Target, a thiolation domain from Actinomycetes: MNLQDQKAPDRVAVLTEIWRKVLGKPDLDENSDLFENDGSSLHVLQITGMIHDALGVDVKLRHVFSYTSPRSLSDFLEGELGQGDTGANGTRK

Starting design, a 67-residue minibinder: PPSSAERAAELLARLQELRRAEPILKRKLEEEKKEVDDPEFFAKFERHLRKLAAEAREVARELAAVQ

A model of the two together, with the target as the first chain:
């Protein structure tokens, strides 16, 4: 398994699958807005739980309400993880 | 027929899911209010909570109609 030199986690793909599963819509893509696709606060709660399970991060409900597509949330999470590198206050380390 | 019983079971399960989620979401909103001052987010979240409550009422009406 050395294709792992492509170690960039494909957060966008993971989040897109979470959106598809939670909303029951297999045709969603990384730009699909959860609220424009019948998303509800229950779905937001489910999304945060599935993100914790898949990626090991705690995302606040307000973040999912602000970053409503897989790509936008992935970009937010990349900033959190990359700035933290070790997970903190927004500096690289 | 069996499809009526299956539909009732699905509606009941959905109703229970919505009713369990609502207090969790209300508590998380209160937690967010302690962490940030973002009235636009609070209004959006509260609107979606009202939508969730409306869905629960609709599911309850459908469940009653199937039984």

The site is a mostly helical surface where the target's Phe35, Leu42, Leu45, Leu61 and Phe65 offer hydrophobic contact, accompanied by polar Ser41 and Gln46 and positively charged Lys60 and Arg62. The binder covers it with two helices and their connecting loop. All structures, and all judgments of whether an edit helps, harms or preserves binding, are computed rather than measured. Each candidate is made from the running best, initially the starting design, and compared with it.

## Position 49

The first candidate has isoleucine in place of Leu49, a second-helix residue that only grazes target Ser41. Predicted binding is reduced, and leucine stays. Isoleucine grazes the same serine, so the contacts do not explain the loss.

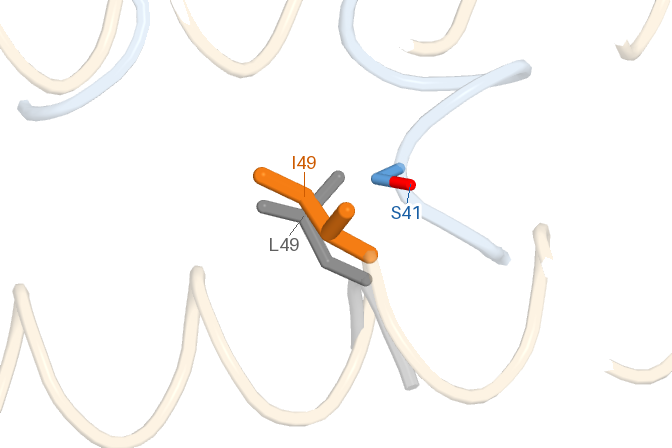
Isoleucine (orange) in place of Leu49 (gray), with target Ser41 (blue). Only one of the repeated predictions is pictured each time, with dashes for its possible hydrogen bonds; the text follows the consensus of the predictions, so the two can differ.

## Position 45

Next comes tyrosine in place of Phe45, which rests against target Leu61 and Phe65 from the second helix. The edit is predicted to destabilize the complex and is dropped. Tyrosine keeps both partners, but binder Lys44 loses target Phe35. The added hydroxyl may crowd this hydrophobic spot.

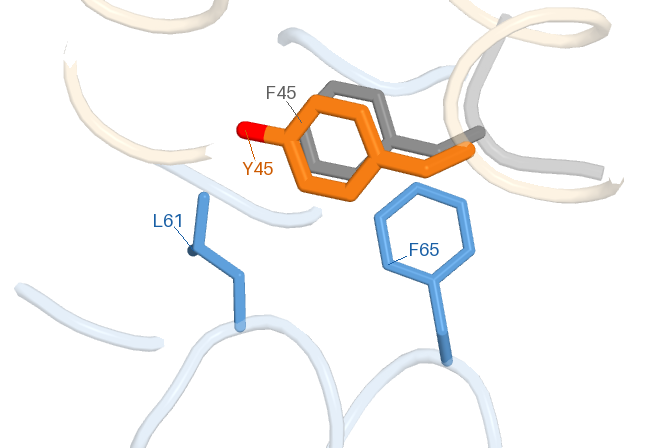
Tyrosine in place of Phe45, with target Leu61 and Phe65.

## Position 28

On the binder's first helix, Lys28 lies along target Leu45 and Leu61. With isoleucine in place of Lys28, predicted binding is essentially unchanged, and lysine stays. Isoleucine reaches only Leu61, and binder Glu32 loses its hydrogen bond to that residue's backbone, apparently at little cost.

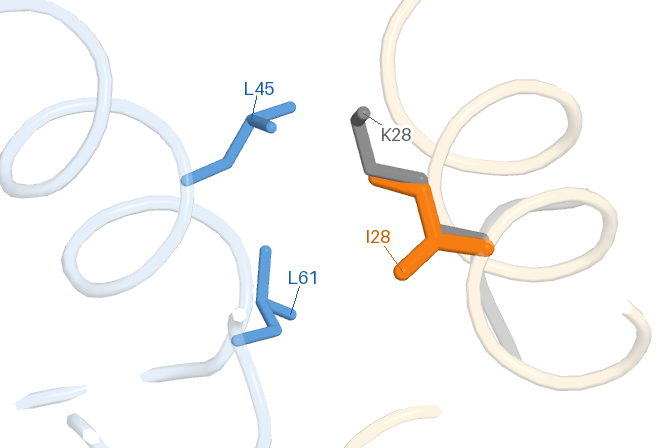
Isoleucine in place of Lys28, with target Leu45 and Leu61.

## Position 41

This candidate puts tyrosine in place of Phe41, a second-helix residue touching target Leu61, Arg62 and Phe65. Predicted binding is improved, making this the running best. The ring still meets Arg62 and Phe65, and tyrosine adds a hydrogen bond to the Arg62 backbone. That bond probably outweighs the contacts that slip in this model, between the ring and Leu61 and between binder Leu52 and target Leu42.

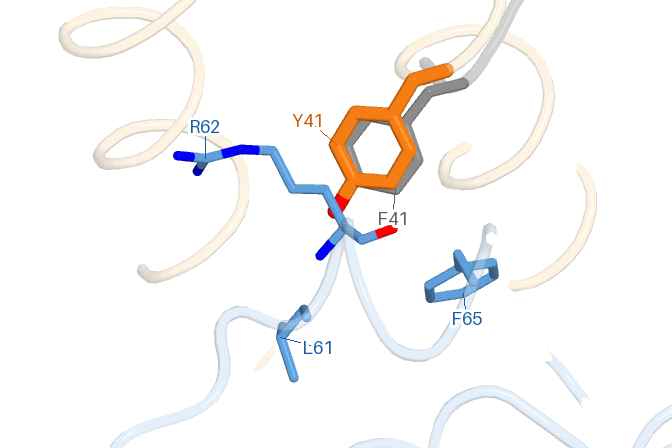
Tyrosine in place of Phe41, with target Leu61, Arg62 and Phe65.

## Position 45 again

Valine in place of Phe45 removes the ring that meets target Leu61 and Phe65. This is predicted to stabilize the complex, and Val45 joins Tyr41 in the running best. Valine touches only Phe65, while binder Leu25 and Glu32 now settle against target Leu61. Since the larger tyrosine did harm here, a smaller side chain plausibly lets the first helix close in.

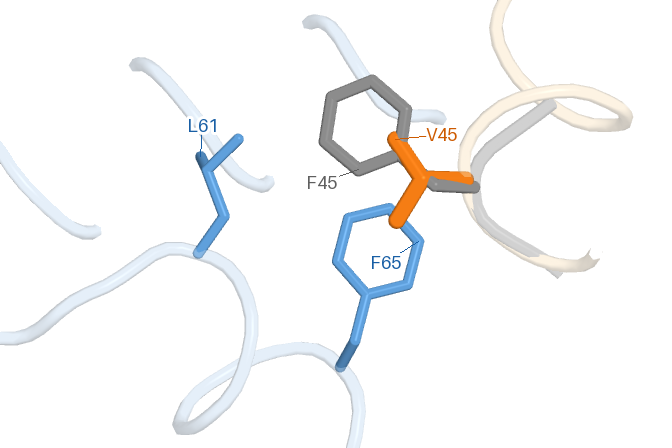
Valine in place of Phe45, with target Leu61 and Phe65.

## Position 44

The next edit is tryptophan in place of Lys44, which leans on target Phe65 from the second helix. Predicted binding is sharply reduced, so lysine remains. Tryptophan touches both Phe35 and Phe65 of the target, and the contacts alone give no reason for the loss. Its rigid bulk or the missing charge may be responsible.

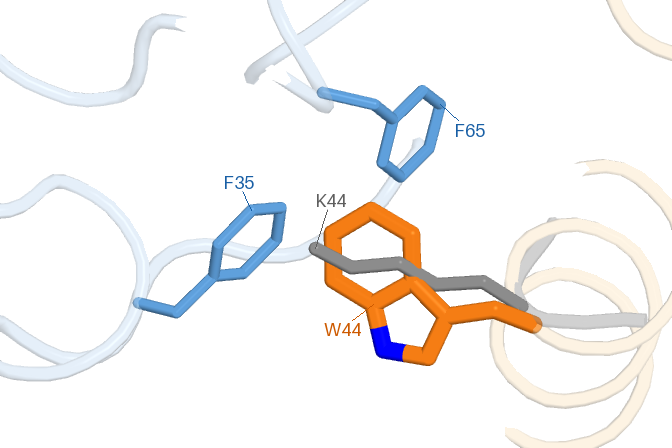
Tryptophan in place of Lys44, with target Phe35 and Phe65.

## Position 48

One turn along, binder His48 sits against target Phe35 and Phe65. Lysine in place of His48 is predicted to destabilize the complex severely and is discarded. Lysine reaches both rings, but binder Lys44 loses Phe65. A flat imidazole probably suits these aromatics better, and the two lysines may repel each other.

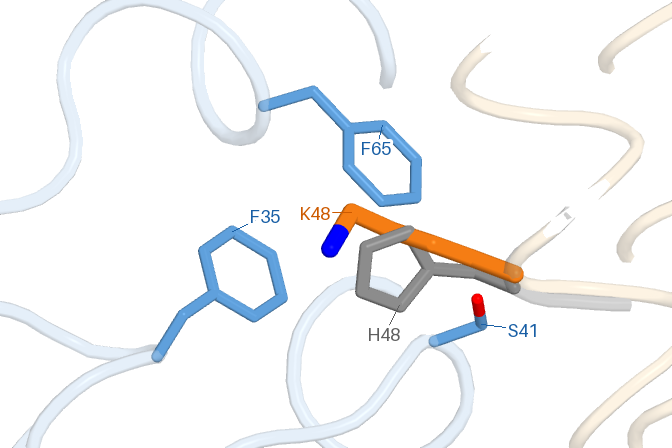
Lysine in place of His48, with target Phe35, Ser41 and Phe65.

## Position 10

Arginine in place of Glu10 reverses a first-helix charge that has no lasting contact with the target. Predicted binding stays about level, and glutamate is retained. Arginine finds no steady partner either, as expected outside the interface.

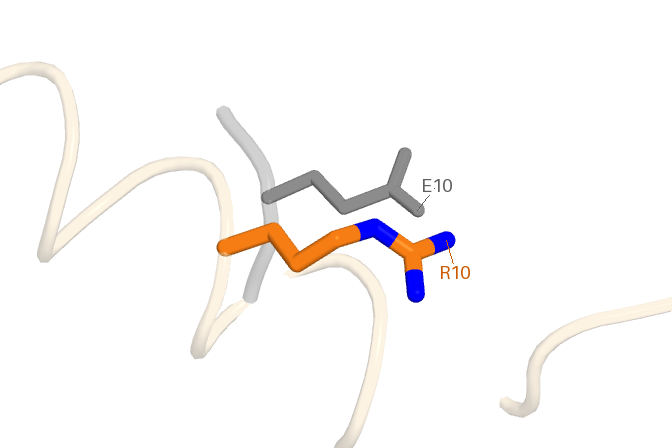
Arginine in place of Glu10, with no target residue near enough to draw.

## Position 28 again

Isoleucine in place of Lys28 returns, now in a binder carrying Tyr41 and Val45, where the lysine still spans target Leu45 and Leu61. This time predicted binding is reduced, and the edit is left behind. Isoleucine again misses Leu45, and binder Glu32 no longer nestles against Leu61. Lysine's reach may matter more once the large ring at binder position 45 is gone.

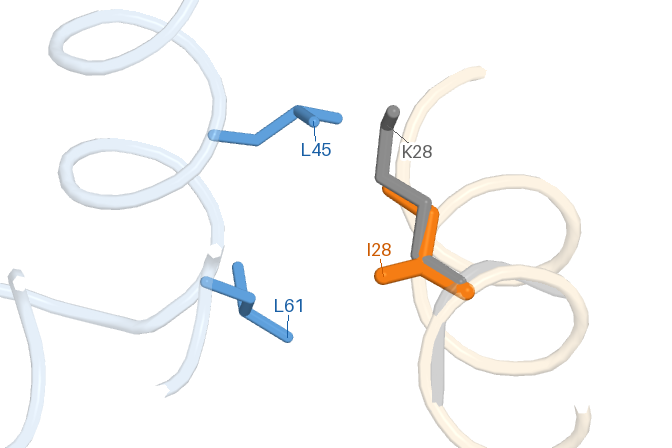
Isoleucine in place of Lys28, beside target Leu45 and Leu61.

## Position 49 again

With serine in place of Leu49, a small polar group replaces the leucine that brushes target Ser41. Predicted binding is greatly reduced, and the running best stands. The faint contact persists, so the cause may lie within the binder, where serine would offer less hydrophobic packing and weaker support for the helix.

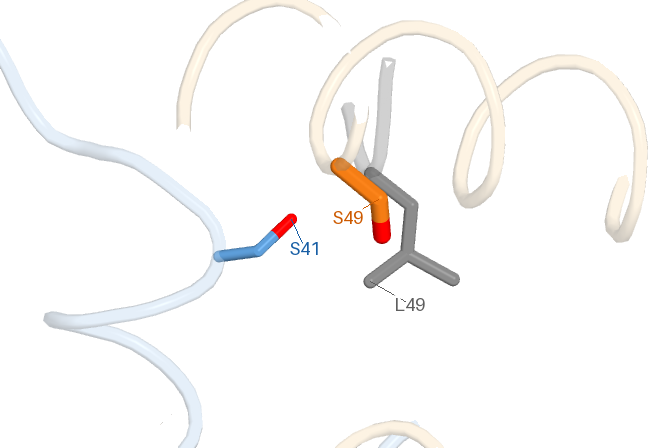
Serine in place of Leu49, with target Ser41.

## Position 32

Glu32, on the binder's first helix, lies against target Leu61 and Arg62, hydrogen-bonds to both backbones and forms a salt bridge with Arg62. Aspartate in place of Glu32 leaves predicted binding about unchanged and is not adopted. The shorter acid gives up Leu61 but keeps its Arg62 interactions. Binder Lys44 and Val45 gain target Phe35 and Leu61 respectively, which may compensate.

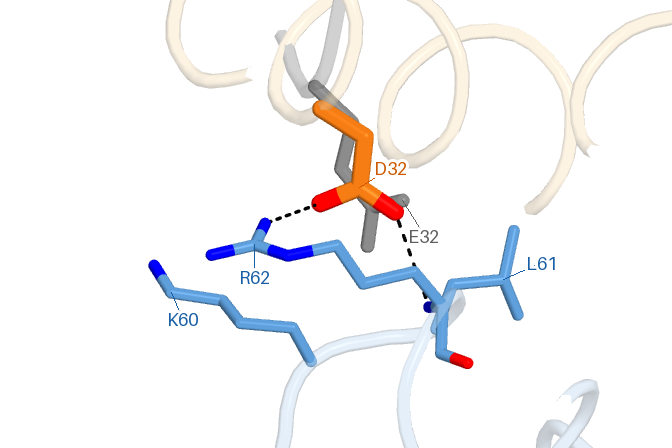
Aspartate in place of Glu32, with target Lys60, Leu61 and Arg62.

## Positions 32, 36 and 48

This candidate combines aspartate in place of Glu32, serine in place of Val36 and glutamate in place of His48. Beforehand, Glu32 holds target Leu61 and Arg62, the loop's Val36 touches that same arginine, and His48 meets target Phe35 and Phe65. Together the edits are predicted to destabilize the complex greatly, and none is kept.

Asp32 holds only Arg62, Ser36 scarcely reaches it, and Glu48 loses Phe35, although binder Lys44 picks that ring up. Because aspartate alone is tolerated, suspicion falls on the other two edits, whose effects cannot be separated.

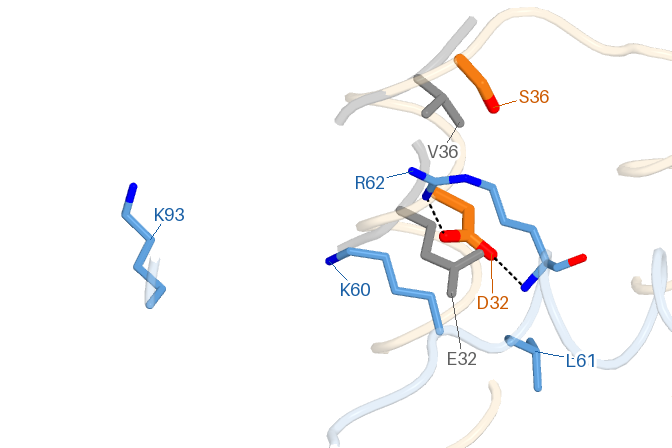
Aspartate in place of Glu32 and serine in place of Val36, with target Lys60, Leu61, Arg62 and Lys93.

## Positions 17, 41 and 48

Here the edits are methionine in place of Glu17, phenylalanine in place of Tyr41 and glutamate in place of His48. On the first helix, Glu17 touches target Leu42 and hydrogen-bonds to target Gln46. Tyr41 is modelled here against target Leu61, Arg62 and Phe65, with its backbone bond intact, and His48 meets target Phe35 and Phe65. Predicted binding is steeply reduced, leaving the running best as it was.

Met17 and Phe41 preserve the packing but lose the hydrogen bonds, while Glu48 leaves both rings and merely skims target Ser41. Binder Glu32 also loses its packing with Leu61, and binder Glu35 its salt bridge to Arg62. Any of these losses could contribute.

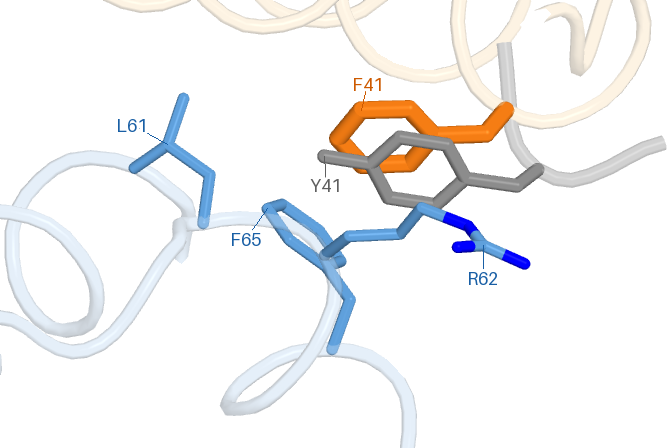
Phenylalanine in place of Tyr41, with target Leu61, Arg62 and Phe65.

## Position 52

Asparagine in place of Leu52 alters a second-helix residue that, in this comparison, rests on target Leu42. The outcome is a large reduction in predicted binding, so leucine stays. Asparagine trades that contact for a hydrogen bond to target Ser41, probably a poor return for losing hydrophobic contact and stripping water from an amide.

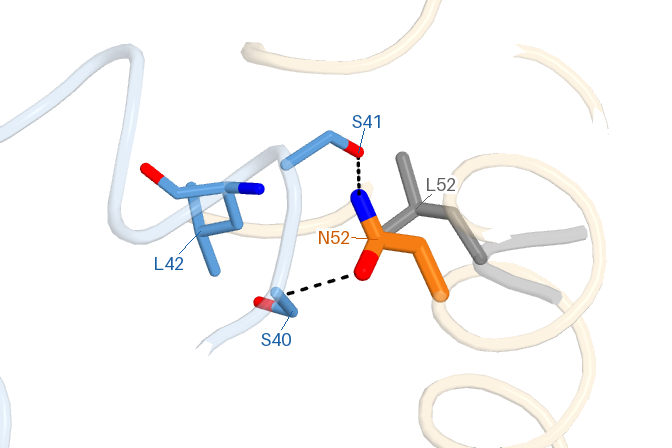
Asparagine in place of Leu52, with target Ser40, Ser41 and Leu42.

## Positions 4, 29 and 49

This candidate carries proline in place of Ser4 and valine in place of Leu29, both on the first helix, plus isoleucine in place of Leu49. Ser4 has no steady target partner, while Leu29 and Leu49 only brush target Leu61 and Ser41 respectively. Predicted binding is improved, and all three edits enter the running best.

The new residues engage the target as little as the old ones. Elsewhere, binder His48 gains a backbone hydrogen bond with target Ser41, and binder Glu32 loses its packing against target Leu61. A subtle shift of the helices could be responsible, but no single edit can take the credit, and isoleucine alone was unfavorable in the starting design.

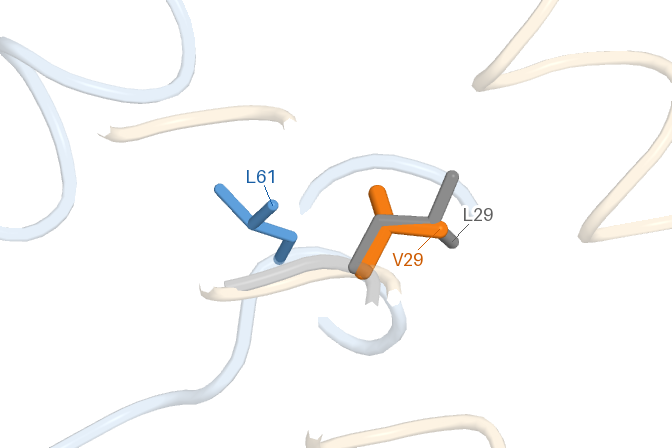
Valine in place of Leu29, with target Leu61.

## Position 41 again

Tryptophan in place of Tyr41 enlarges the residue that touches target Leu61, Arg62 and Phe65 and bonds to the Arg62 backbone. It is predicted to destabilize the complex strongly, and tyrosine remains. Tryptophan lies against target Phe65 and Ser66, without the hydrogen bond. Binder Glu32 shifts its packing from Arg62 to target Lys60 and Leu61, and binder Lys44 gains a bond to the Phe65 backbone. The indole seems too large for tyrosine's seat.

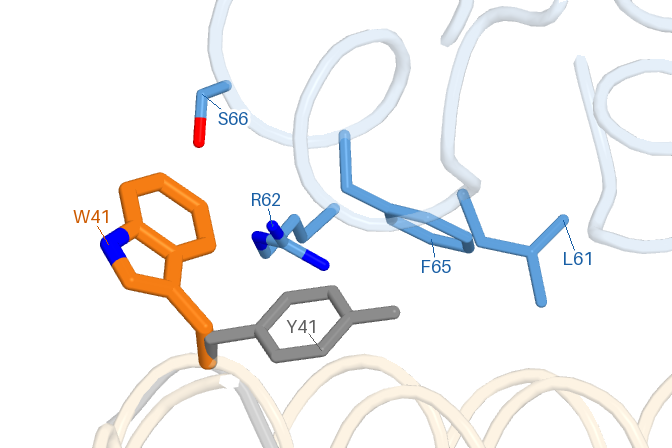
Tryptophan in place of Tyr41, with target Leu61, Arg62, Phe65 and Ser66.

## What the predictions favor

The overall best carries Pro4, Val29, Tyr41, Val45 and Ile49. Its predicted binding is greatly improved over the start, and its interface is modelled with confidence.

Final sequence: PPSPAERAAELLARLQELRRAEPILKRKVEEEKKEVDDPEYFAKVERHIRKLAAEAREVARELAAVQ

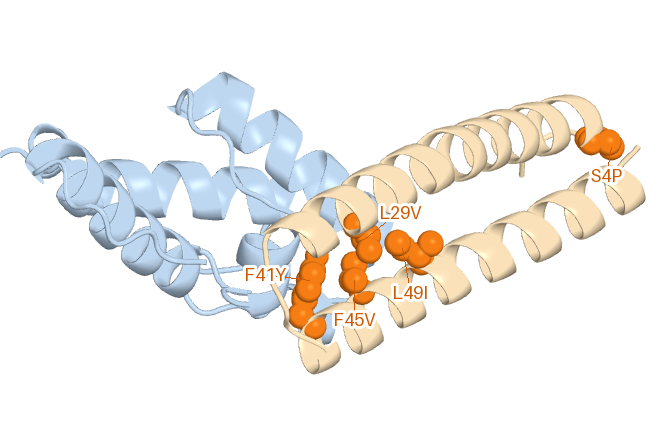
The whole final complex, with the target pale blue, the binder pale orange and side chains that differ from the start as orange spheres.

Around target Leu61, Arg62 and Phe65, the predictions favor tyrosine at binder position 41, combining a ring with a hydrogen bond, and compact valine at 45. Either acid serves at 32 to pair with Arg62. Binder Glu35 bridges to target Lys60 and Arg62, and binder Val36 touches target Arg62 and Lys93, though neither is tested alone.

Across the remaining hydrophobic surface, they favor histidine at binder position 48, leucine at 52 and long, flexible lysines at 28 and 44. Binder Ile24 and Leu25 cover target Leu45, and binder Glu17 bonds to target Gln46, with their individual worth untested. Position 49 appears to need a hydrophobic residue despite hardly meeting the target.

The predictions argue against tryptophan at binder positions 41 or 44, aromatic bulk at 45, lysine and possibly glutamate at 48, and small polar residues at 49 or 52. On this surface, an added contact or hydrogen bond seems to help only when the side chain also fits.